The surface this nanobody covers is made of two helical stretches and a neighboring loop, with a leucine and a tryptophan lying among polar and charged side chains. It belongs to an acylphosphatase from the Parcubacteria group. All structures and binding effects described here are computed, and none has been tested experimentally.

Target sequence: MRKRVKIRVFGRVQGVFFRTNAKTLAQELALSGWVRNKPDGSVGIEVEGDVTALSQFFDWCKQGTRYAKVERIESQEIPCEYSKDFCIL

Starting nanobody: EVQLVESGGGLVQTGDSLRLSCAASGSTSRFLTMAWFRQAPGKQRELVARVFSLGVTSYADFAKVRFTISRDTAKQTVYLQMSSLRPEDTAVYYCAVKLKSSTYWGQGTQVTVSS

Numbering runs sequentially along each chain, without an antibody scheme. Initially, the binder's CDR2 loop lies across target Thr24, Leu25, Glu28 and Trp60, while its framework meets target Arg66 and Lys69. Each design edits the parent sequence, the best nanobody so far.

The first design changes serine 53 to threonine, leucine 54 to isoleucine and tyrosine 59 to arginine, and is predicted to diminish binding greatly. In the parent, Ser53 and Leu54 hydrogen-bond to target Glu28, and Tyr59 to target Arg66. The variant has no reliable pose, but arginine beside Arg66 could cause repulsion.

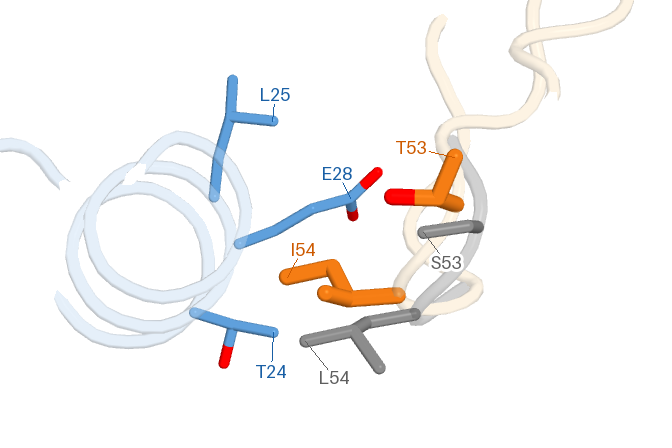
Leucine 54 to isoleucine and serine 53 to threonine, overlaid on the parent pose, with old side chains gray, new ones orange and target Thr24, Leu25 and Glu28 blue. Here and below, any dashes link polar atoms that lie close in one sampled model; the text follows the consensus of the predictions, so the two can differ.

Changing phenylalanine 52 to tyrosine leaves predicted binding about the same. The ring still rests on target Leu25 but no longer on Trp60. The added hydroxyl brings no evident advantage, and the parent sequence stays.

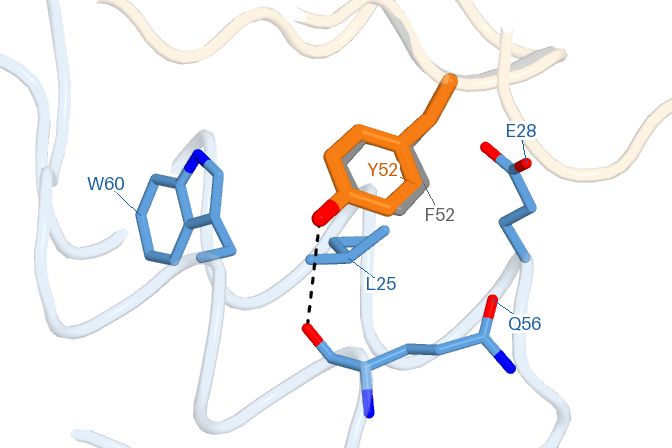
Phenylalanine 52 to tyrosine, beside target Leu25, Glu28, Gln56 and Trp60.

Leucine 54 to tyrosine is predicted to diminish binding. Both residues lie against target Glu28 and hydrogen-bond to it through the backbone, so the contacts do not explain the loss.

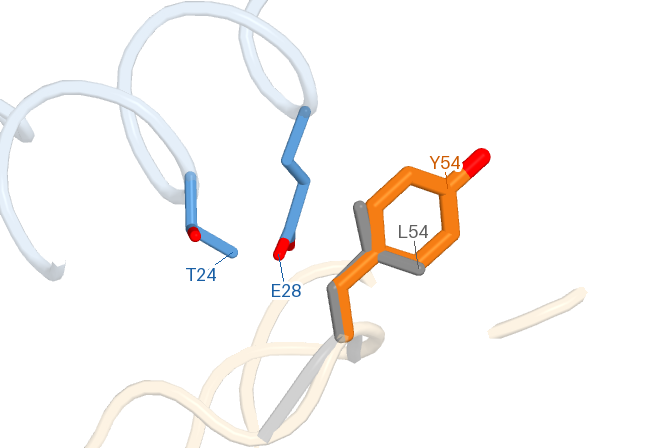
Leucine 54 to tyrosine, near target Thr24 and Glu28.

With valine 56 to leucine, predicted binding diminishes sharply. Val56 nestles against target Thr24, Leu25 and Trp60, whereas the leucine variant cannot be placed with confidence. The space may be too tight for one more carbon.

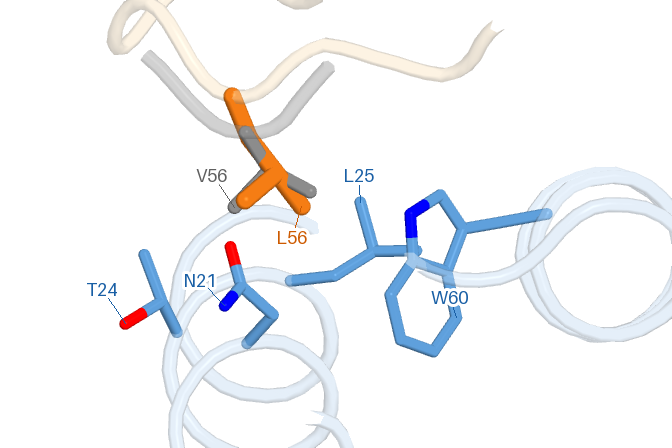
Valine 56 to leucine, among target Asn21, Thr24, Leu25 and Trp60.

Combining phenylalanine 52 to histidine, serine 53 to arginine and threonine 57 to tryptophan is predicted to diminish binding severely. The original residues engage target Leu25, Glu28 and Trp60, and the new contacts are uncertain. A more polar ring or the added bulk could be responsible.

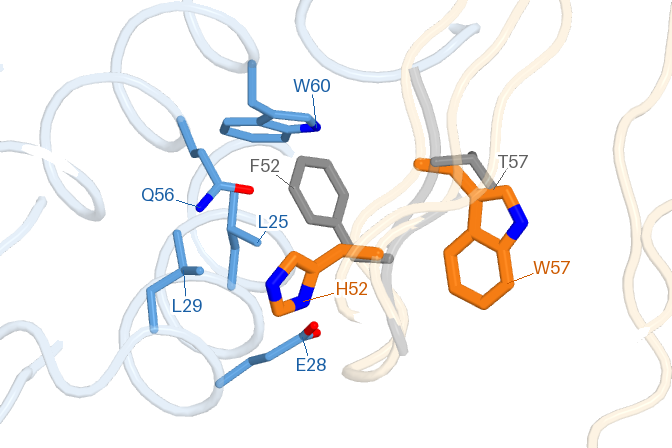
Threonine 57 to tryptophan and phenylalanine 52 to histidine, overlaid on the parent pose near target Leu25 and Trp60.

Another design changes phenylalanine 52 to threonine, serine 53 to aspartate, leucine 54 to tyrosine and threonine 57 to valine. Predicted binding diminishes greatly, and no dependable pose emerges. The ring that covers target Leu25 and Trp60 is gone, and aspartate may repel target Glu28.

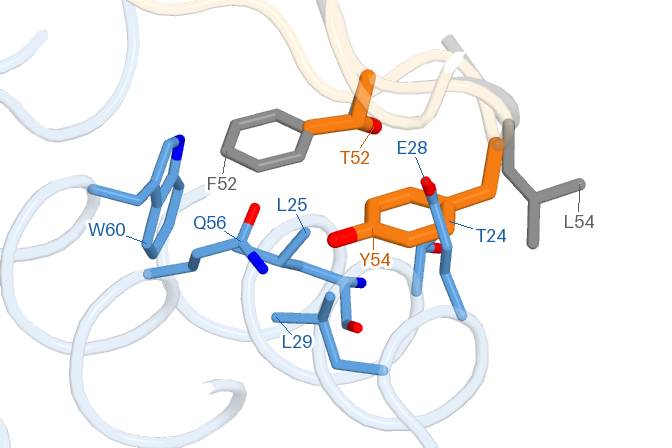
Leucine 54 to tyrosine and phenylalanine 52 to threonine, overlaid on the parent pose near target Leu25, Glu28 and Trp60.

Valine 56 to proline is predicted to diminish binding. Proline keeps the contacts with target Thr24 and Leu25 but loses Trp60, suggesting that this position needs to bridge both helices.

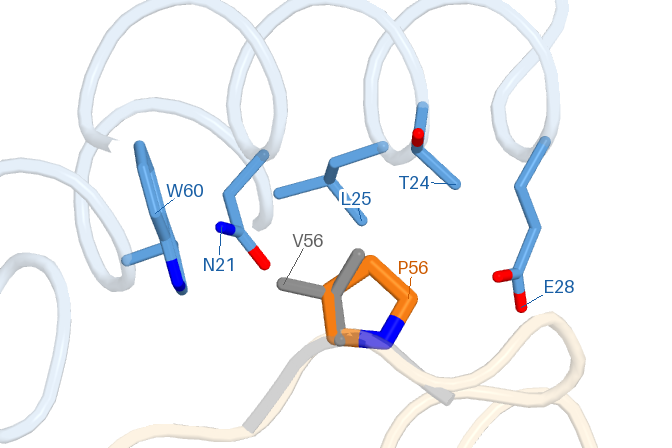
Valine 56 to proline, beside target Thr24, Leu25 and Trp60.

Together, threonine 33 to serine, phenylalanine 52 to histidine and tyrosine 59 to phenylalanine diminish predicted binding. Thr33 only grazes target Gln56 in the parent. The new pose is uncertain, but histidine may suit target Leu25 and Trp60 less well, and phenylalanine has no hydroxyl to offer target Arg66.

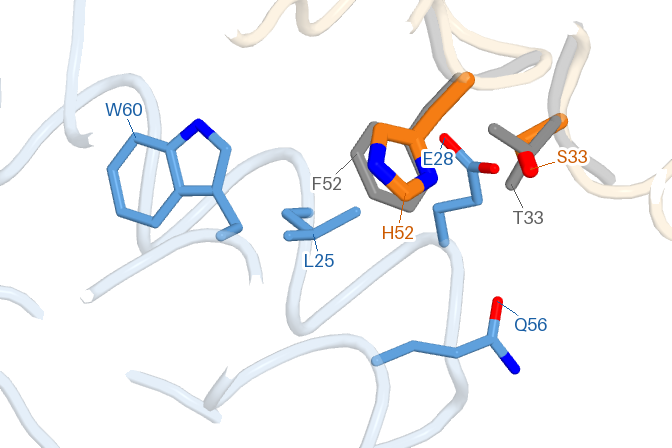
Phenylalanine 52 to histidine and threonine 33 to serine, near target Leu25, Gln56 and Trp60.

Changing leucine 32 to lysine, phenylalanine 52 to tryptophan and serine 58 to alanine is predicted to boost binding. Trp52 retains the packing against target Leu25 and Trp60, extends it to Glu28 and hydrogen-bonds to Gln56. On the binder, Lys32 remains peripheral, while Ala58 meets target Gln63 as serine did. Tryptophan's broader ring and its NH donor plausibly explain the gain, though no edit is isolated. This design becomes the parent sequence.

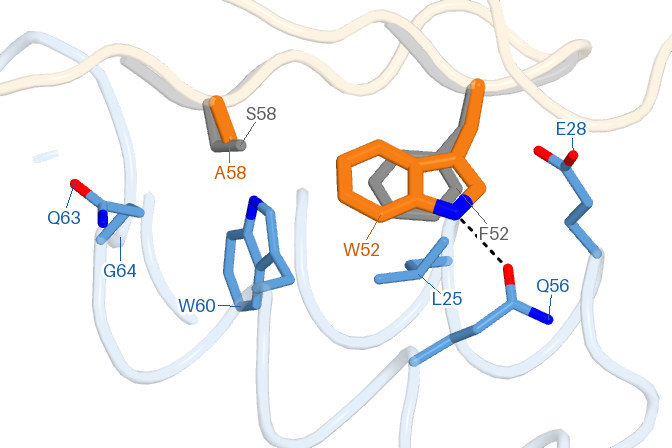
Phenylalanine 52 to tryptophan and serine 58 to alanine, with target Leu25, Glu28, Gln56, Trp60 and Gln63.

Lysine 32 to histidine, valine 56 to leucine and threonine 57 to glutamine are predicted to diminish binding greatly. The parent's Val56 and Thr57 both engage target Trp60, and the variant has no trustworthy placement. Leucine at 56, already damaging alone, is the likeliest cause.

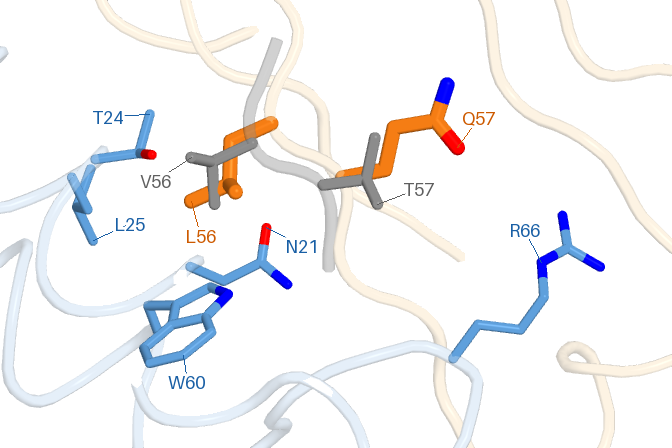
Valine 56 to leucine and threonine 57 to glutamine, near target Thr24, Leu25, Trp60 and Arg66.

With lysine 32 to serine, serine 53 to glycine and leucine 54 to isoleucine, predicted binding diminishes steeply. Positions 53 and 54 lose their hydrogen bonds to target Glu28, although isoleucine still packs there. Binder Trp52 also loses its packing against Glu28, and binder Thr68 its bond to target Arg66. A new contact between binder Leu47 and target Gln63 does not make up for this. Flexible glycine or branched isoleucine may unsettle the loop.

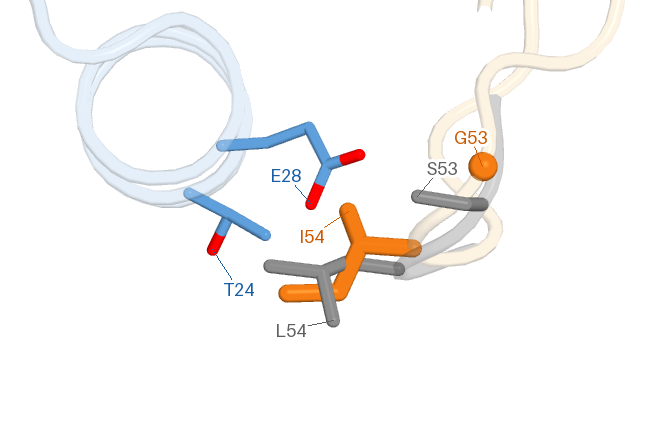
Leucine 54 to isoleucine and serine 53 to glycine, beside target Thr24 and Glu28.

Leucine 99 to aspartate, in CDR3, leaves predicted binding essentially unchanged. Neither residue makes lasting contact with the target, which probably explains the tolerance. The edit is not carried forward.

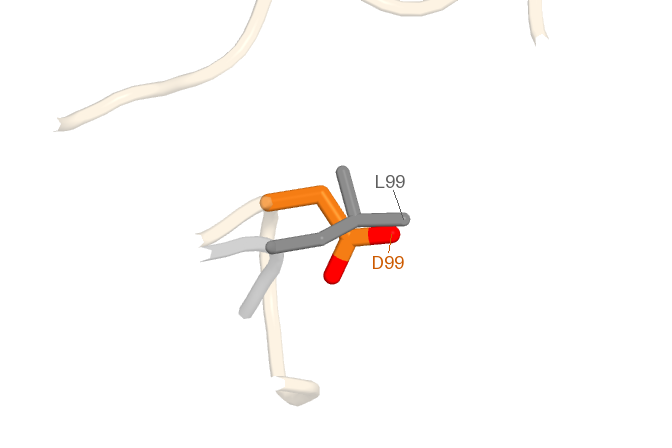
Leucine 99 to aspartate, with no target residue close enough to draw.

Alanine 58 to leucine is predicted to boost binding. Alanine packs only against target Gln63, while leucine also reaches Trp60. The longer side chain probably buries more of that aromatic surface, and here the gain belongs to a single edit. Leu58 joins the parent sequence.

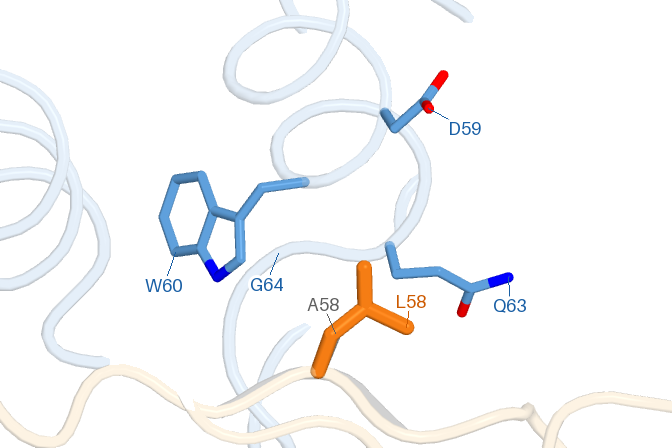
Alanine 58 to leucine, near target Asp59, Trp60, Gln63 and Gly64.

The next design changes threonine 33 to glutamine, tryptophan 52 to asparagine, leucine 54 to histidine and leucine 58 to histidine. It is predicted to diminish binding greatly and has no reliable pose. Polar groups replace hydrophobic side chains that cover target Thr24, Leu25 and Trp60, which likely undermines the packing.

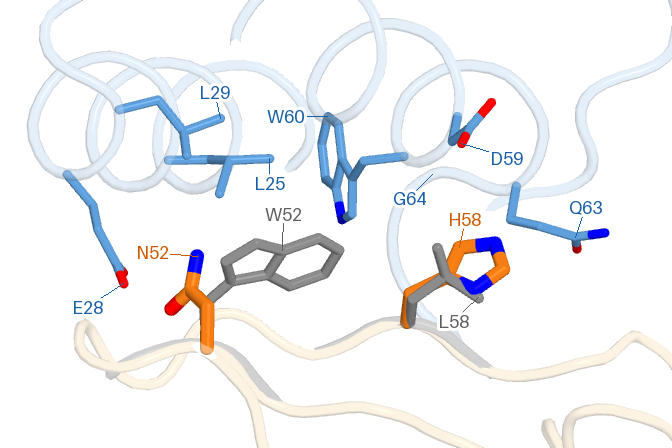
Tryptophan 52 to asparagine and leucine 58 to histidine, overlaid on the parent pose near target Leu25, Trp60 and Gln63.

Lysine 32 to leucine, threonine 33 to serine, leucine 58 to serine and lysine 100 to glycine together diminish predicted binding. Binder Leu32 gains packing against target Glu28 and Leu29, and binder Lys98 against target Gln56, while positions 33 and 100 make no steady contact. Ser58 keeps target Gln63 but gives up Trp60, a loss that may outweigh those gains.

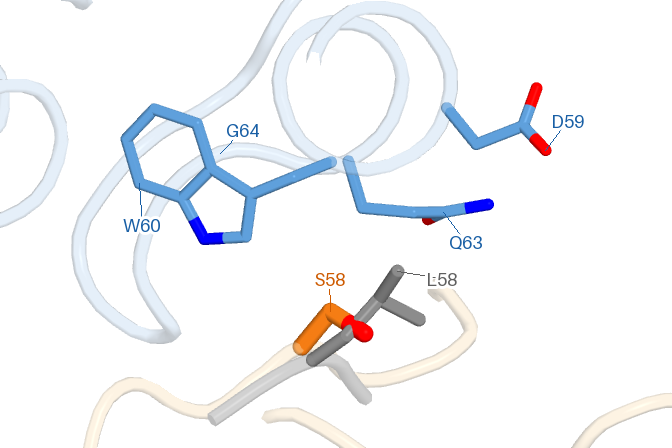
Leucine 58 to serine, beside target Asp59, Trp60, Gln63 and Gly64.

Changing tryptophan 52 to arginine, leucine 54 to arginine and tyrosine 59 to glutamate is predicted to diminish binding severely. The new charges look complementary to target Glu28 and Arg66, which the old residues touch, yet no convincing pose results. Charge pairing apparently cannot replace the parent's packing.

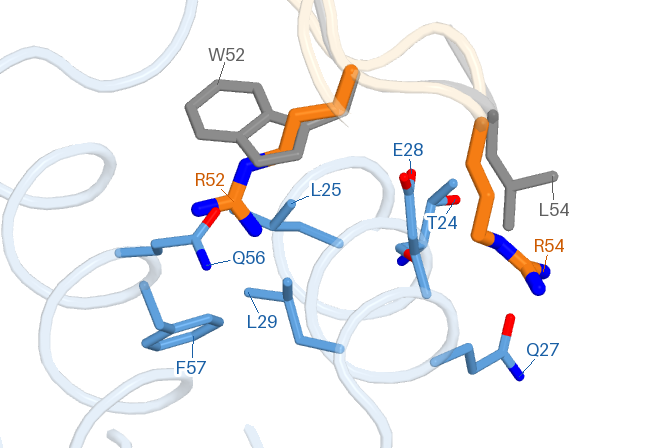
Tryptophan 52 to arginine and leucine 54 to arginine, overlaid on the parent pose near target Thr24, Leu25 and Glu28.

With tryptophan 52 to leucine, valine 56 to phenylalanine, leucine 58 to histidine and tyrosine 59 to arginine, predicted binding diminishes greatly. The parent's side chains around target Trp60 are replaced at once, and the new contacts are unresolved. Crowding at position 56 and repulsion from target Arg66 may both contribute.

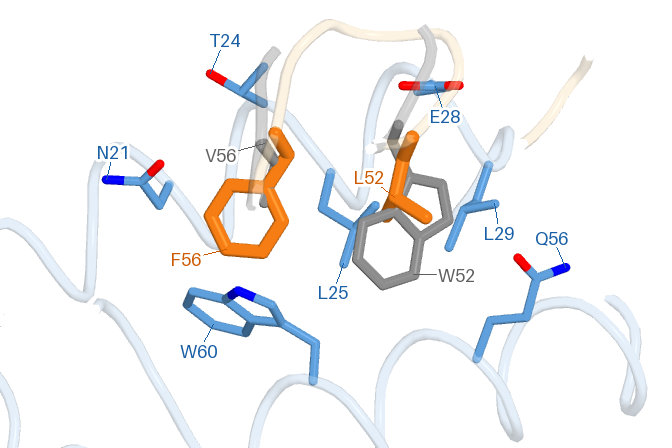
Valine 56 to phenylalanine and tryptophan 52 to leucine, overlaid on the parent pose near target Thr24, Leu25 and Trp60.

Combining lysine 32 to valine, threonine 33 to histidine, serine 53 to asparagine and tyrosine 59 to leucine is predicted to boost binding. Asn53 preserves the hydrogen bonds to target Glu28 and adds packing there, although binder Trp52 loses its own packing against that residue. Leu59 rests on target Arg66 without tyrosine's hydrogen bond, and positions 32 and 33 only brush the target. Asparagine's amide may suit the glutamate well, but the credit cannot be assigned. All four edits enter the parent sequence.

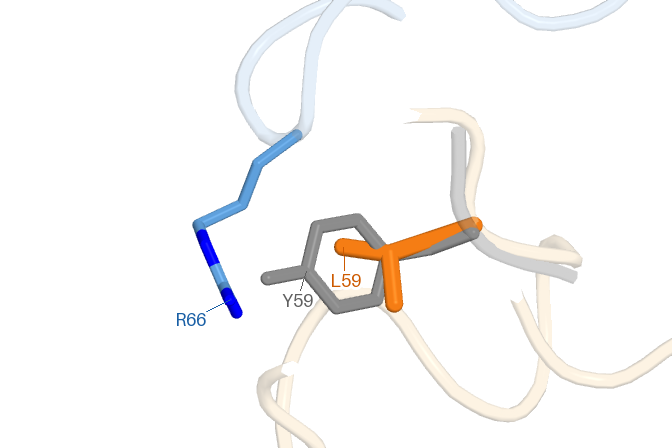
Tyrosine 59 to leucine, next to target Arg66.

On this parent, valine 56 to leucine is predicted to diminish binding sharply. Valine's fit against target Thr24, Leu25 and Trp60 again gives way to an uncertain pose, suggesting that the surrounding edits have made no extra room.

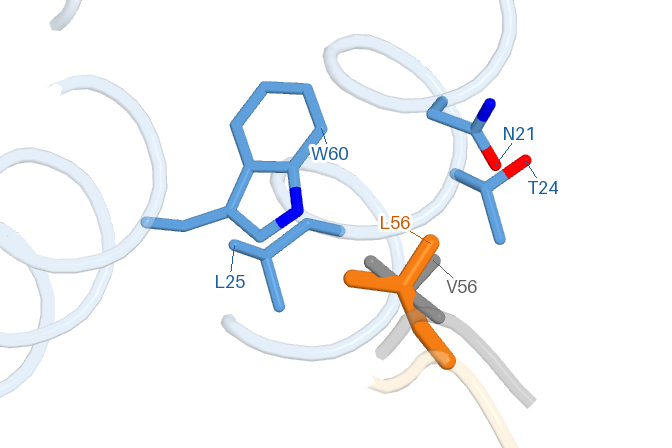
Valine 56 to leucine, near target Asn21, Thr24, Leu25 and Trp60.

The best design overall differs from the start by Val32, His33, Trp52, Asn53, Leu58 and Leu59. Together they are predicted to boost binding greatly, and the interface is modeled with confidence.

Final nanobody: EVQLVESGGGLVQTGDSLRLSCAASGSTSRFVHMAWFRQAPGKQRELVARVWNLGVTLLADFAKVRFTISRDTAKQTVYLQMSSLRPEDTAVYYCAVKLKSSTYWGQGTQVTVSS

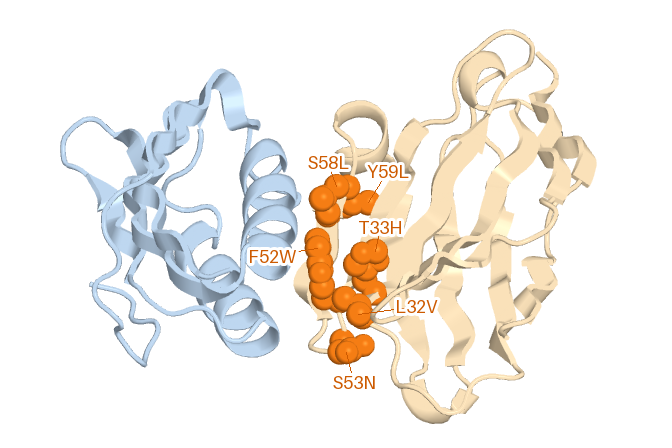
The final complex, with the target pale blue, the binder pale orange and side chains that differ from the start as orange spheres.

For this target, the predictions favor a CDR2 that fits hydrophobic side chains closely around target Leu25 and Trp60. That means a large aromatic at binder position 52, where tryptophan also bonds to target Gln56, a compact valine at 56, and a leucine at 58 that spans target Trp60 and Gln63. They also favor hydrogen bonds to target Glu28, supplied by a small neutral polar residue at 53, such as asparagine or serine, and by the backbone of Leu54.

At the target's loop, the favored designs keep binder Lys64, Phe67 and Thr68 bonded to target Arg66, and binder Asp61 paired with target Lys69. Either tyrosine or leucine at 59 can pack against Arg66, while positions 32, 33 and 99 contribute little direct contact. The predictions argue against leucine or proline at 56 and tyrosine at 54. Less directly, since these edits come only in combinations, they also disfavor small polar residues at 52, glycine at 53, and charges at 52, 53, 54 or 59.